Mutating a minibinder against a colicin D domain-containing protein

The target is a colicin D domain-containing protein from Gammaproteobacteria.

Target sequence, possibly a single domain: MLSSPLDSGIFTRKQLLKKYQSHADDFGFAGRNANNTTLAEFRDKILEHLGSPSTIEKGVYHRYKGSKVFYNPDNNIVVVLKEDGMFLSGWYLEPGSKQEKTILRMRCFK

Starting binder sequence: MSERERLERILRAFEEALKTDRRRARRILAEGLARLGIEGLEELRRLYSSGSPEDARRSREVRRVFFASQ

Predicted starting complex, target first:
Amino acid sequence: MLSSPLDSGIFTRKQLLKKYQSHADDFGFAGRNANNTTLAEFRDKILEHLGSPSTIEKGVYHRYKGSKVFYNPDNNIVVVLKEDGMFLSGWYLEPGSKQEKTILRMRCFK
Amino acid sequence: MSERERLERILRAFEEALKTDRRRARRILAEGLARLGIEGLEELRRLYSSGSPEDARRSREVRRVFFASQ
């Protein structure tokens, strides 16, 4: 099988596609079909989040043993990486939700 | 090659391209960052909090080019 340019660094095309279909609206992609262009833009949004000076590394997300949580308070978005550092998921934390409260309570790591 | 060295190469290539072709510089930056592992992305975040004037200038250029097209 041919590898994709989206299979590099912490990303696989498969995971980007899966999470695009679930969460891309949270990153500004509402109404845009998944394709190599939009998946690359989605990846770039994840990179922007992870590279942002406002993003705070939190502790392990309880659903994913060993995971790393990266929360940005400026837009209330979280990105989660697997134990091995590979991209797992990202989404918007609805204000007042149980999940938001959980993330806000988590220990910050520097 | 370490992730720190990989980041430095990406930033130098980005900065060189930025002198003449902003769109090419942005592509170099985006594609380079997409190849980094988490250690390299953590190094990028540390650049933002450095007290060094050189690091401040570099981080400002990265933010202007990479994030300005939102």

All structures and outcomes here are computed predictions, and none has been measured in an experiment.

Step 1. The E31D+L41I variant's predicted affinity probably rises above that of the starting binder. In binder helix 3, L41 rests against target I10 and L47. Isoleucine, which branches closer to the backbone, keeps target I10 and exchanges target L47 for L50. In helix 2, E31 has no lasting contact, while D31 grazes target R43. A better fit to the hydrophobic patch is plausible, but the effects of the two mutations cannot be separated. Both carry forward.

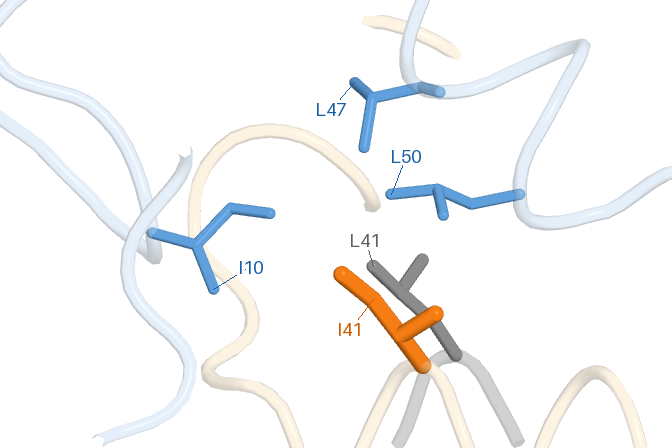
Binder L41I beside target I10, L47 and L50, with the old side chain gray, the new one orange and target residues blue. These views use one predicted model apiece and draw its polar contacts as dashes; the text counts only contacts that most of the models share.

Step 2. For E42L+F66S, the predicted binding call is roughly unchanged relative to the best design so far. Binder position 42, in helix 3, trades a faint contact with target K68 for nonpolar packing against target F70. In helix 4, the small serine retains little of the contact that the F66 ring makes with target E48. A gain may offset a loss, or both may matter little. Neither mutation is kept.

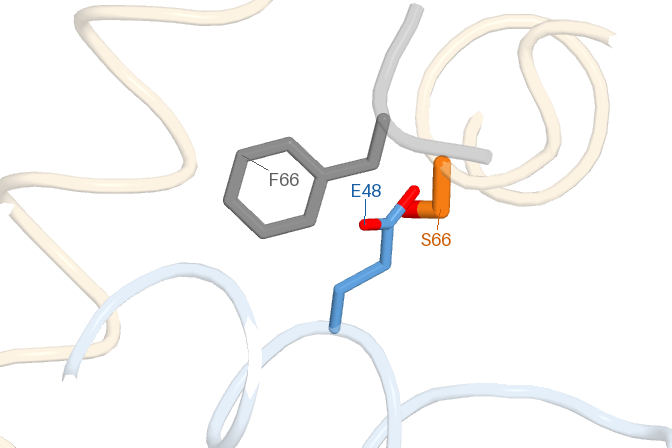
Binder F66S beside target E48.

Step 3. Judged against the best design so far, the A30Q+E42W variant's modelled hold on the target is looser. Binder A30, in helix 2, brushes target D44 and L47, whereas the longer, polar glutamine brushes only the aspartate. Binder W42 reaches target F70, as leucine does in step 2, so in neither pairing does that contact bring an improvement. Which mutation causes the loss is unclear, and both are dropped.

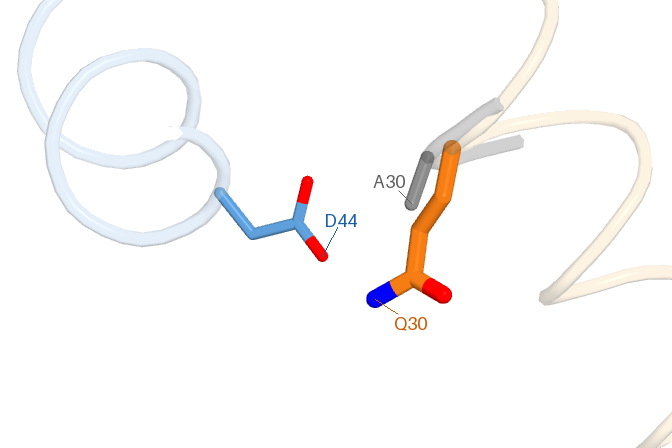
Binder A30Q beside target D44.

Step 4. The R45H variant's computed affinity probably sinks below that of the best design so far. From binder helix 3, R45 hydrogen-bonds to the backbone of target L50 and T55 and lies against target L50 and F70. Histidine keeps only the bond to target L50, likely because it lacks arginine's reach and spread of hydrogen-bond donors. Elsewhere, binder A34 moves from target S8 and R43 to I10, F11 and L47, and binder I38 leaves target G85. Arginine stays.

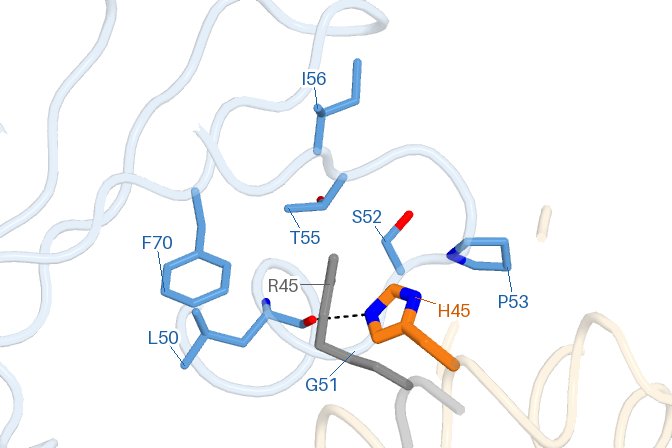
Binder R45H among target residues including L50, T55 and F70.

Step 5. With L36F+F67V, the binding prediction is greatly weakened relative to the best design so far. Beforehand, binder loop residue L36 skims target G9 and I10, and F67 in helix 4 leans on target E48. The variant cannot be placed reliably on the target, so its contacts are unknown. Crowding at the loop or loss of the aromatic surface at position 67 could be responsible. The pair is discarded.

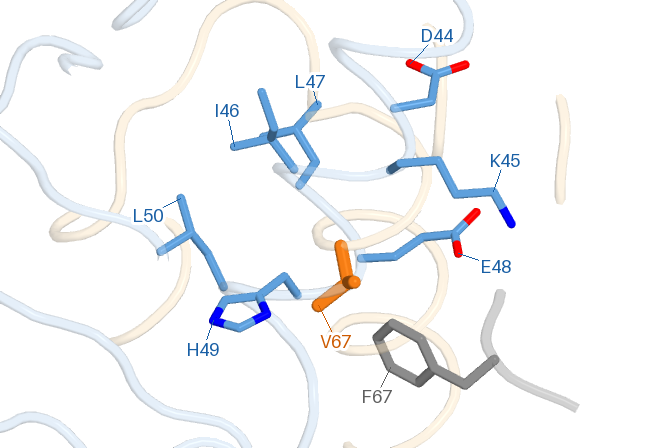
Binder F67V, overlaid on the earlier design's pose, near target D44 through L50.

Step 6. Compared with the best design so far, F66N+F67H is expected to hold the target far more loosely. Both binder phenylalanines pack against target E48, whose side chain has a nonpolar stretch below its charge. With smaller, polar replacements, no dependable bound arrangement emerges. Since the F66S variant in step 2 holds level, losing F67, or both rings together, may be the greater problem. Both phenylalanines remain.

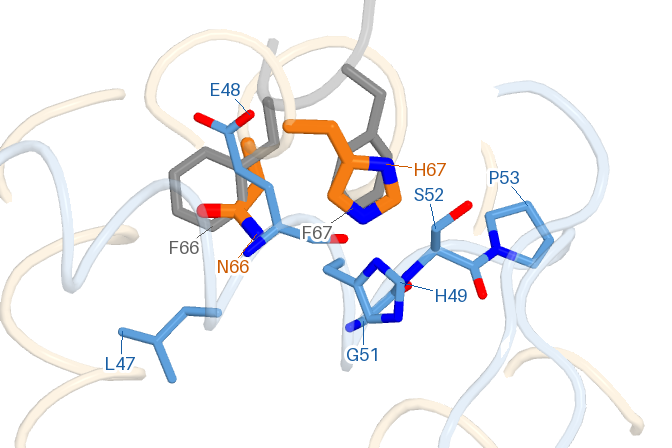
Binder F66N+F67H, placed on the earlier design's pose, near target residues including E48, G51, S52 and P53.

Step 7. The R22E+I41A variant's predicted affinity probably falls far below that of the best design so far. Binder R22, in helix 2, has no persistent target contact, while I41 sits against target I10 and L50. The variant's position on the target is uncertain. Alanine plausibly leaves the hydrophobic patch underfilled, although the charge reversal could also contribute. Neither mutation is retained.

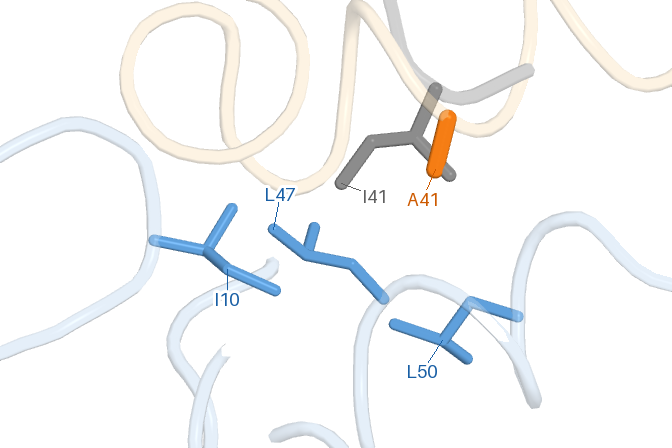
Binder I41A, superimposed on the earlier design's pose, with target I10, L47 and L50.

Step 8. For I41V+S59A, the computed binding call is much weakened relative to the best design so far. Binder V41 still meets target L50 but no longer reaches target I10. Position 59, in helix 4, makes no stable contact as either serine or alanine. Valine is isoleucine shortened by one carbon, so the result suggests that reach matters at position 41, though that mutation is not tested alone. The pair is dropped.

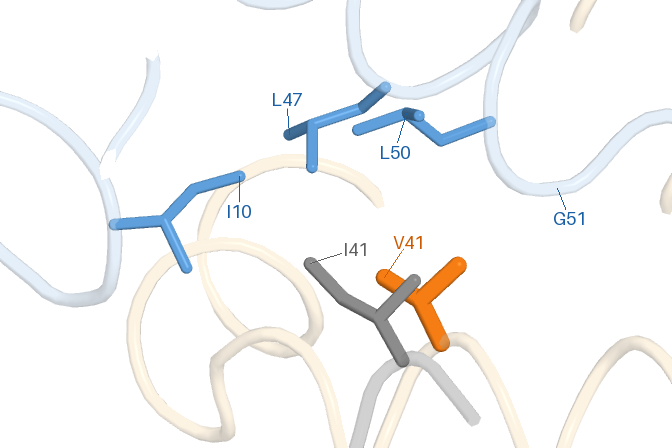
Binder I41V with target I10, L47, L50 and G51.

Step 9. Judged against the best design so far, the F67Y+Q70E variant's predicted hold is far looser. Before the change, binder F67 lies on target E48, and the terminal Q70 just reaches target K45. Afterward there is no trustworthy pose to inspect. The added hydroxyl may be hard to accommodate, or the new negative charge may be unfavorable near target E48, but the contacts cannot decide this. Neither carries forward.

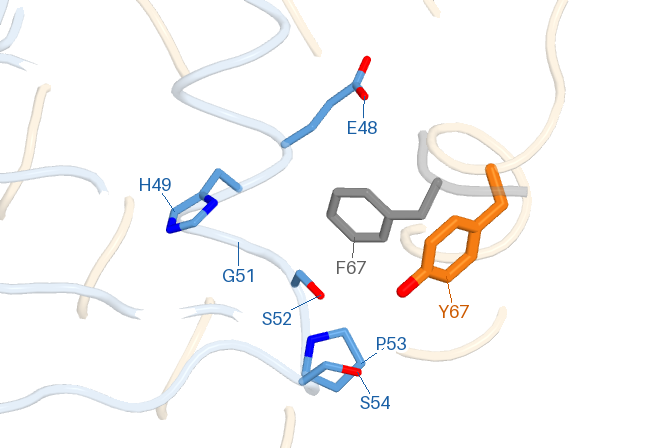
Binder F67Y, overlaid on the earlier design's pose, near target residues including E48, S52 and P53.

Step 10. The I41L+Y48F variant's modelled affinity probably drops below that of the best design so far. Returning binder position 41 to leucine swaps target I10 and L50 for L47. Further along helix 3, F48 keeps its ring against target G51 and P53, but loses target S52 and has no hydroxyl to bond with the target G51 backbone. Also lost are binder R26's salt bridge to target E48, A34's bond to target S8 and R63's contact with target P53. Either mutation could contribute, and both are rejected.

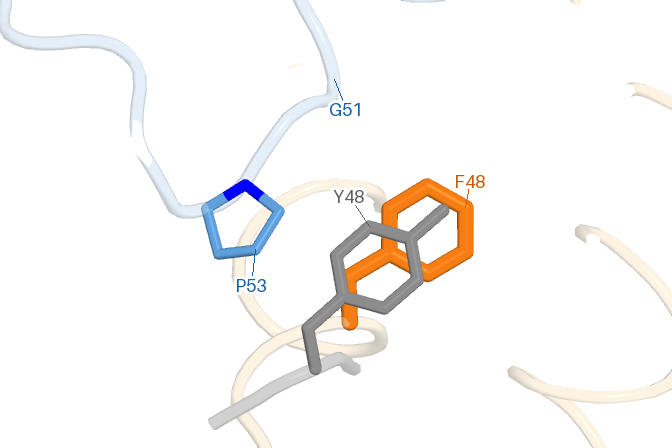
Binder Y48F beside target G51 and P53, with the old binder laid onto the new pose.

Step 11. For L44D, predicted binding is sharply weakened relative to the best design so far. Binder L44, in helix 3, only grazes target G51, yet the aspartate variant has no reliable placement. So slight a contact hardly explains the loss. Leucine may instead support the binder's own fold, which a charged residue with low helix propensity could disturb. L44 stays.

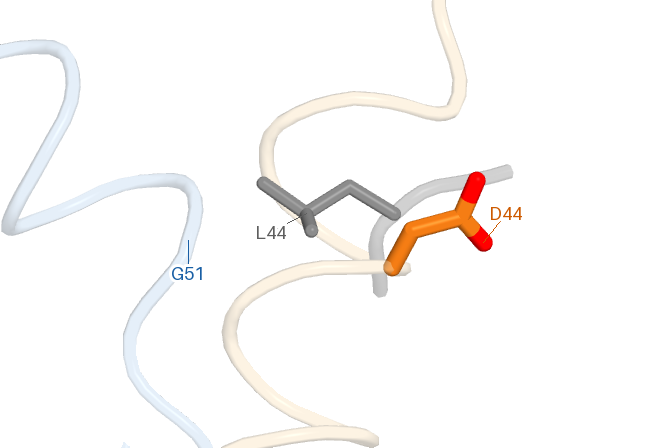
Binder L44D, set on the earlier design's pose, beside target G51.

Step 12. Against the best design so far, the L33I+L36V variant's computed hold is looser. In binder helix 2, position 33 goes from a light touch to fuller packing on target L47. V36 skims target G9 and I10 much as leucine does, and binder R26 loses its salt bridge to target E48. Both new side chains branch next to the backbone, which might shift the helix and loop enough to outweigh the added packing. Neither is kept.

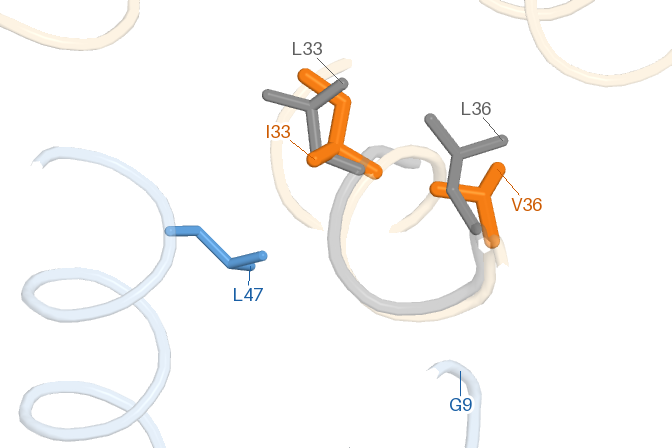
Binder L33I+L36V with target G9 and L47.

Step 13. The A30W+I41F variant's predicted affinity probably sinks far below that of the best design so far. Large rings replace binder A30, near target D44 and L47, and binder I41, against target I10 and L50. The resulting complex is too uncertain to assign contacts. Overfilling either site is a reasonable guess, and both mutations are discarded.

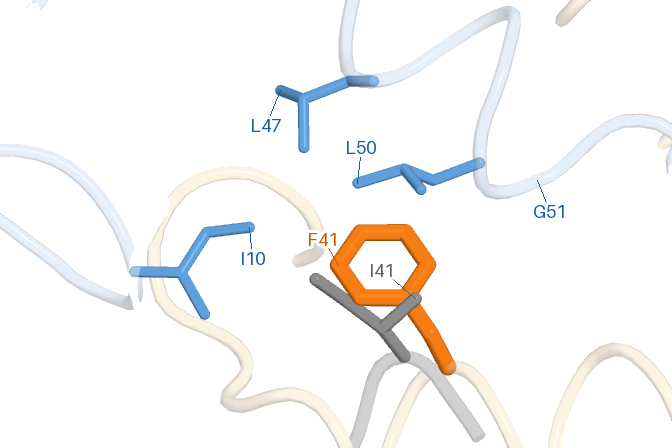
Binder I41F with target I10, L47, L50 and G51.

Step 14. With L33I+R45K, the modelled binding call is greatly weakened relative to the best design so far. No convincing pose remains. Lysine preserves the charge of binder R45 but lacks the broad guanidinium group suited to bridging the backbone of target L50 and T55. L33I, beside target L47, also appears in the milder loss of step 12, which casts suspicion on R45K without isolating it. The pair is dropped.

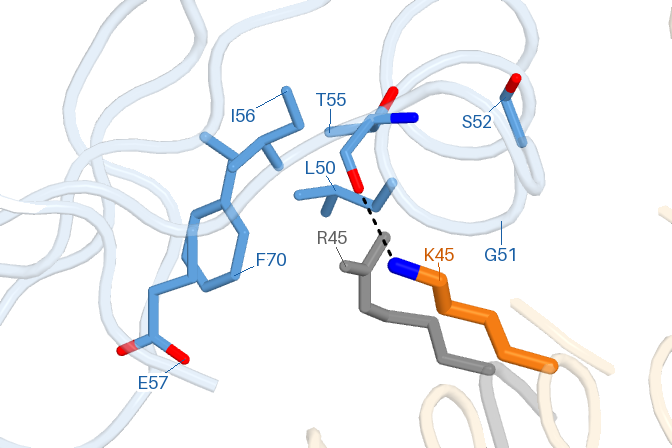
Binder R45K among target residues including L50, T55, E57 and F70.

Step 15. Judged against the best design so far, A30V+L36Y has a looser predicted hold. Binder V30 packs against target D44 more fully than alanine, while Y36 still only brushes target G9 and I10. Meanwhile, binder A34 loses its hydrogen bond to target S8, and binder I41 leaves target I10. The bulky loop residue or valine's poorer fit in a helix may displace these neighbors. Neither mutation is retained.

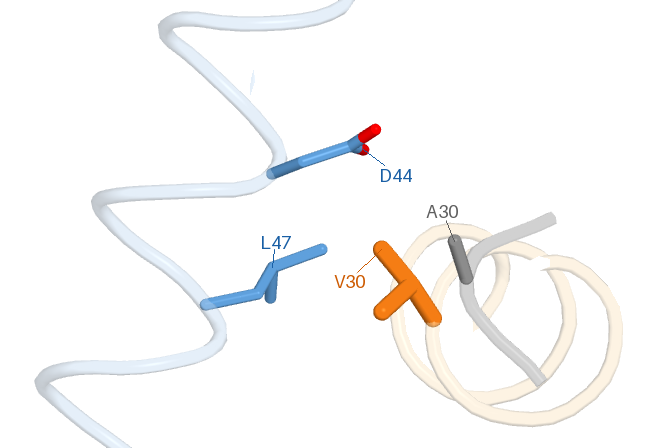
Binder A30V beside target D44 and L47.

Step 16. The L33Q variant's computed affinity probably falls far below that of the best design so far. Binder L33 touches target L47 only lightly, but with glutamine the binder finds no well-defined position. This single mutation suggests that the site needs a nonpolar side chain, perhaps to support the binder's core as well as to cover the target leucine. L33 stays.

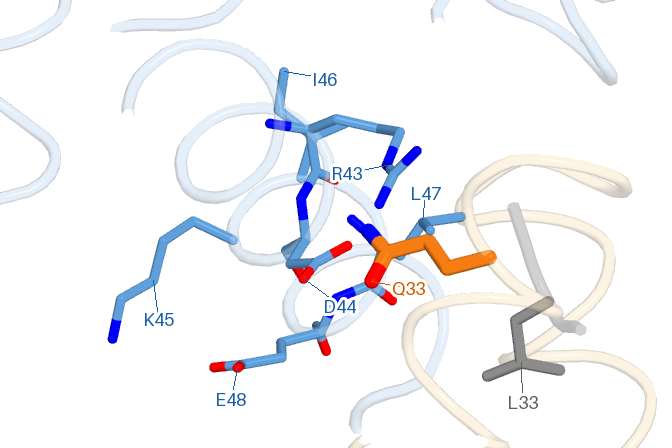
Binder L33Q, overlaid on the earlier design's pose, near target R43 through E48.

Step 17. For G37Y+E42R, the predicted binding call is improved relative to the best design so far. In the binder loop, G37 barely reaches target G9 and I10, whereas tyrosine settles against target G9. Neighboring binder L36 gains a backbone-to-backbone hydrogen bond with target I10. At position 42, a faint contact with target K68 gives way to a salt bridge with target E57, which glutamate could not form. Loop packing and charge pairing may both help, and both mutations carry forward.

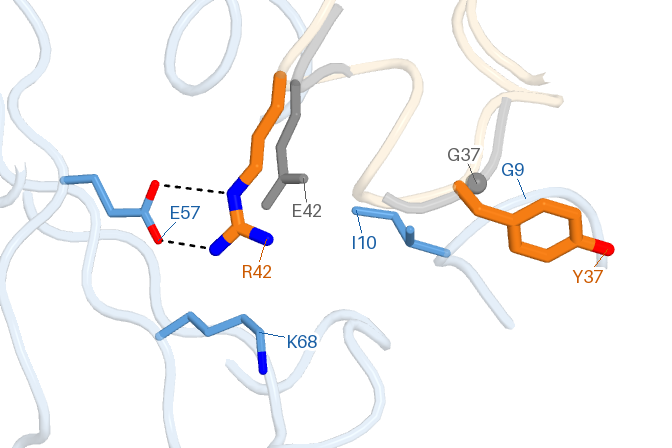
Binder G37Y+E42R with target G9, I10, E57 and K68.

Step 18. Compared with the best design so far, the A30L variant's modelled hold is far firmer. Leucine packs against target D44, which alanine only brushes. Along binder helix 2, L33 now rests on target L47, and R27 forms a salt bridge with target D44. These gains apparently outweigh R27's approach to the like-charged target R43 and binder F67's departure from target E48. Leucine may combine suitable size with a good helical fit, though glutamine, tryptophan and valine are each tried only alongside another mutation. A30L is kept.

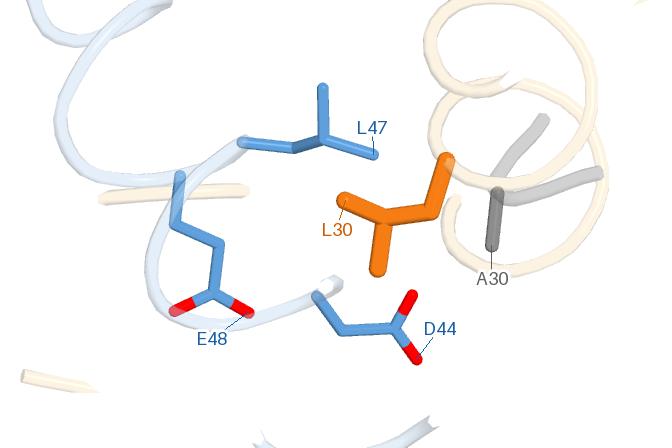
Binder A30L with target D44, L47 and E48.

Step 19. The S59A+E61A variant's predicted affinity probably stays level with the best design so far. Neither position in binder helix 4 holds a target contact before or after, which fits the neutral result. Elsewhere, binder R45 gains packing on target F70, and binder F67 loses it on target S52. The mutations are not adopted.

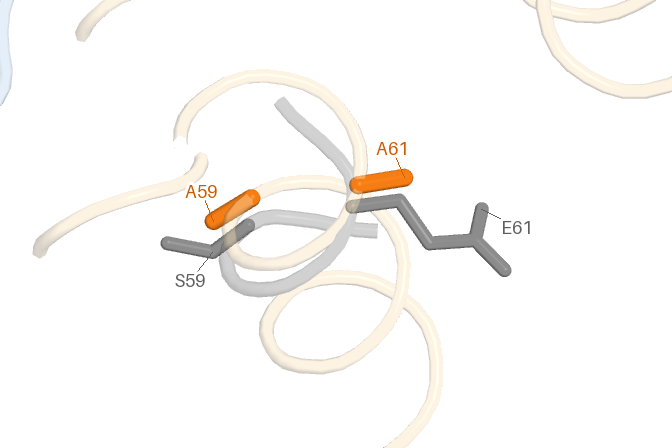
Binder S59A+E61A, with no target residue close enough to draw.

The best design overall carries A30L+E31D+G37Y+L41I+E42R. It is predicted to bind far better than the start, with a confidently modelled interface.

Final binder sequence: MSERERLERILRAFEEALKTDRRRARRILLDGLARLYIEGIRELRRLYSSGSPEDARRSREVRRVFFASQ

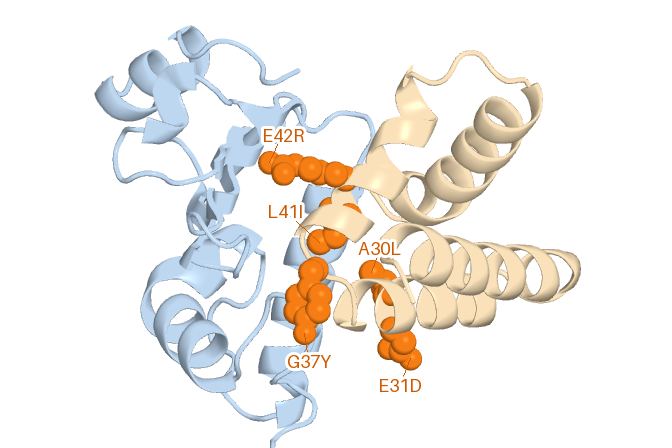
The final complex, with the target pale blue, the binder pale orange and side chains that differ from the start as orange spheres.

The predictions favor a closely fitted nonpolar center, with binder I41 on target I10 and L50, L33 on target L47, L30 on target D44, and I38 on target F70, L81 and G85. Leucine at position 30 is the one gain traced to a single mutation. At position 41, every variant that replaces isoleucine fares worse, although each includes a second change.

Around that center, the favored design hydrogen-bonds to the target's backbone. Binder R45 reaches target L50, S52 and T55, binder Y48 reaches target G51, and the backbone of binder A34 and L36 meets target G9 and I10, with Y37 packed alongside. Binder arginines 26, 27 and 42 pair with target E48, D44 and E57, respectively. The rings of binder F66 and F67 cover target E48 and G51 through P53, with F67 appearing the harder to replace.

The predictions argue against polar or charged replacements for binder L33 and L44, even where their target contacts look slight, and against giving up arginine at 45. With less certainty, because those mutations come in pairs, they also discourage resizing I41, replacing L36 or F67, and removing the hydroxyl of Y48.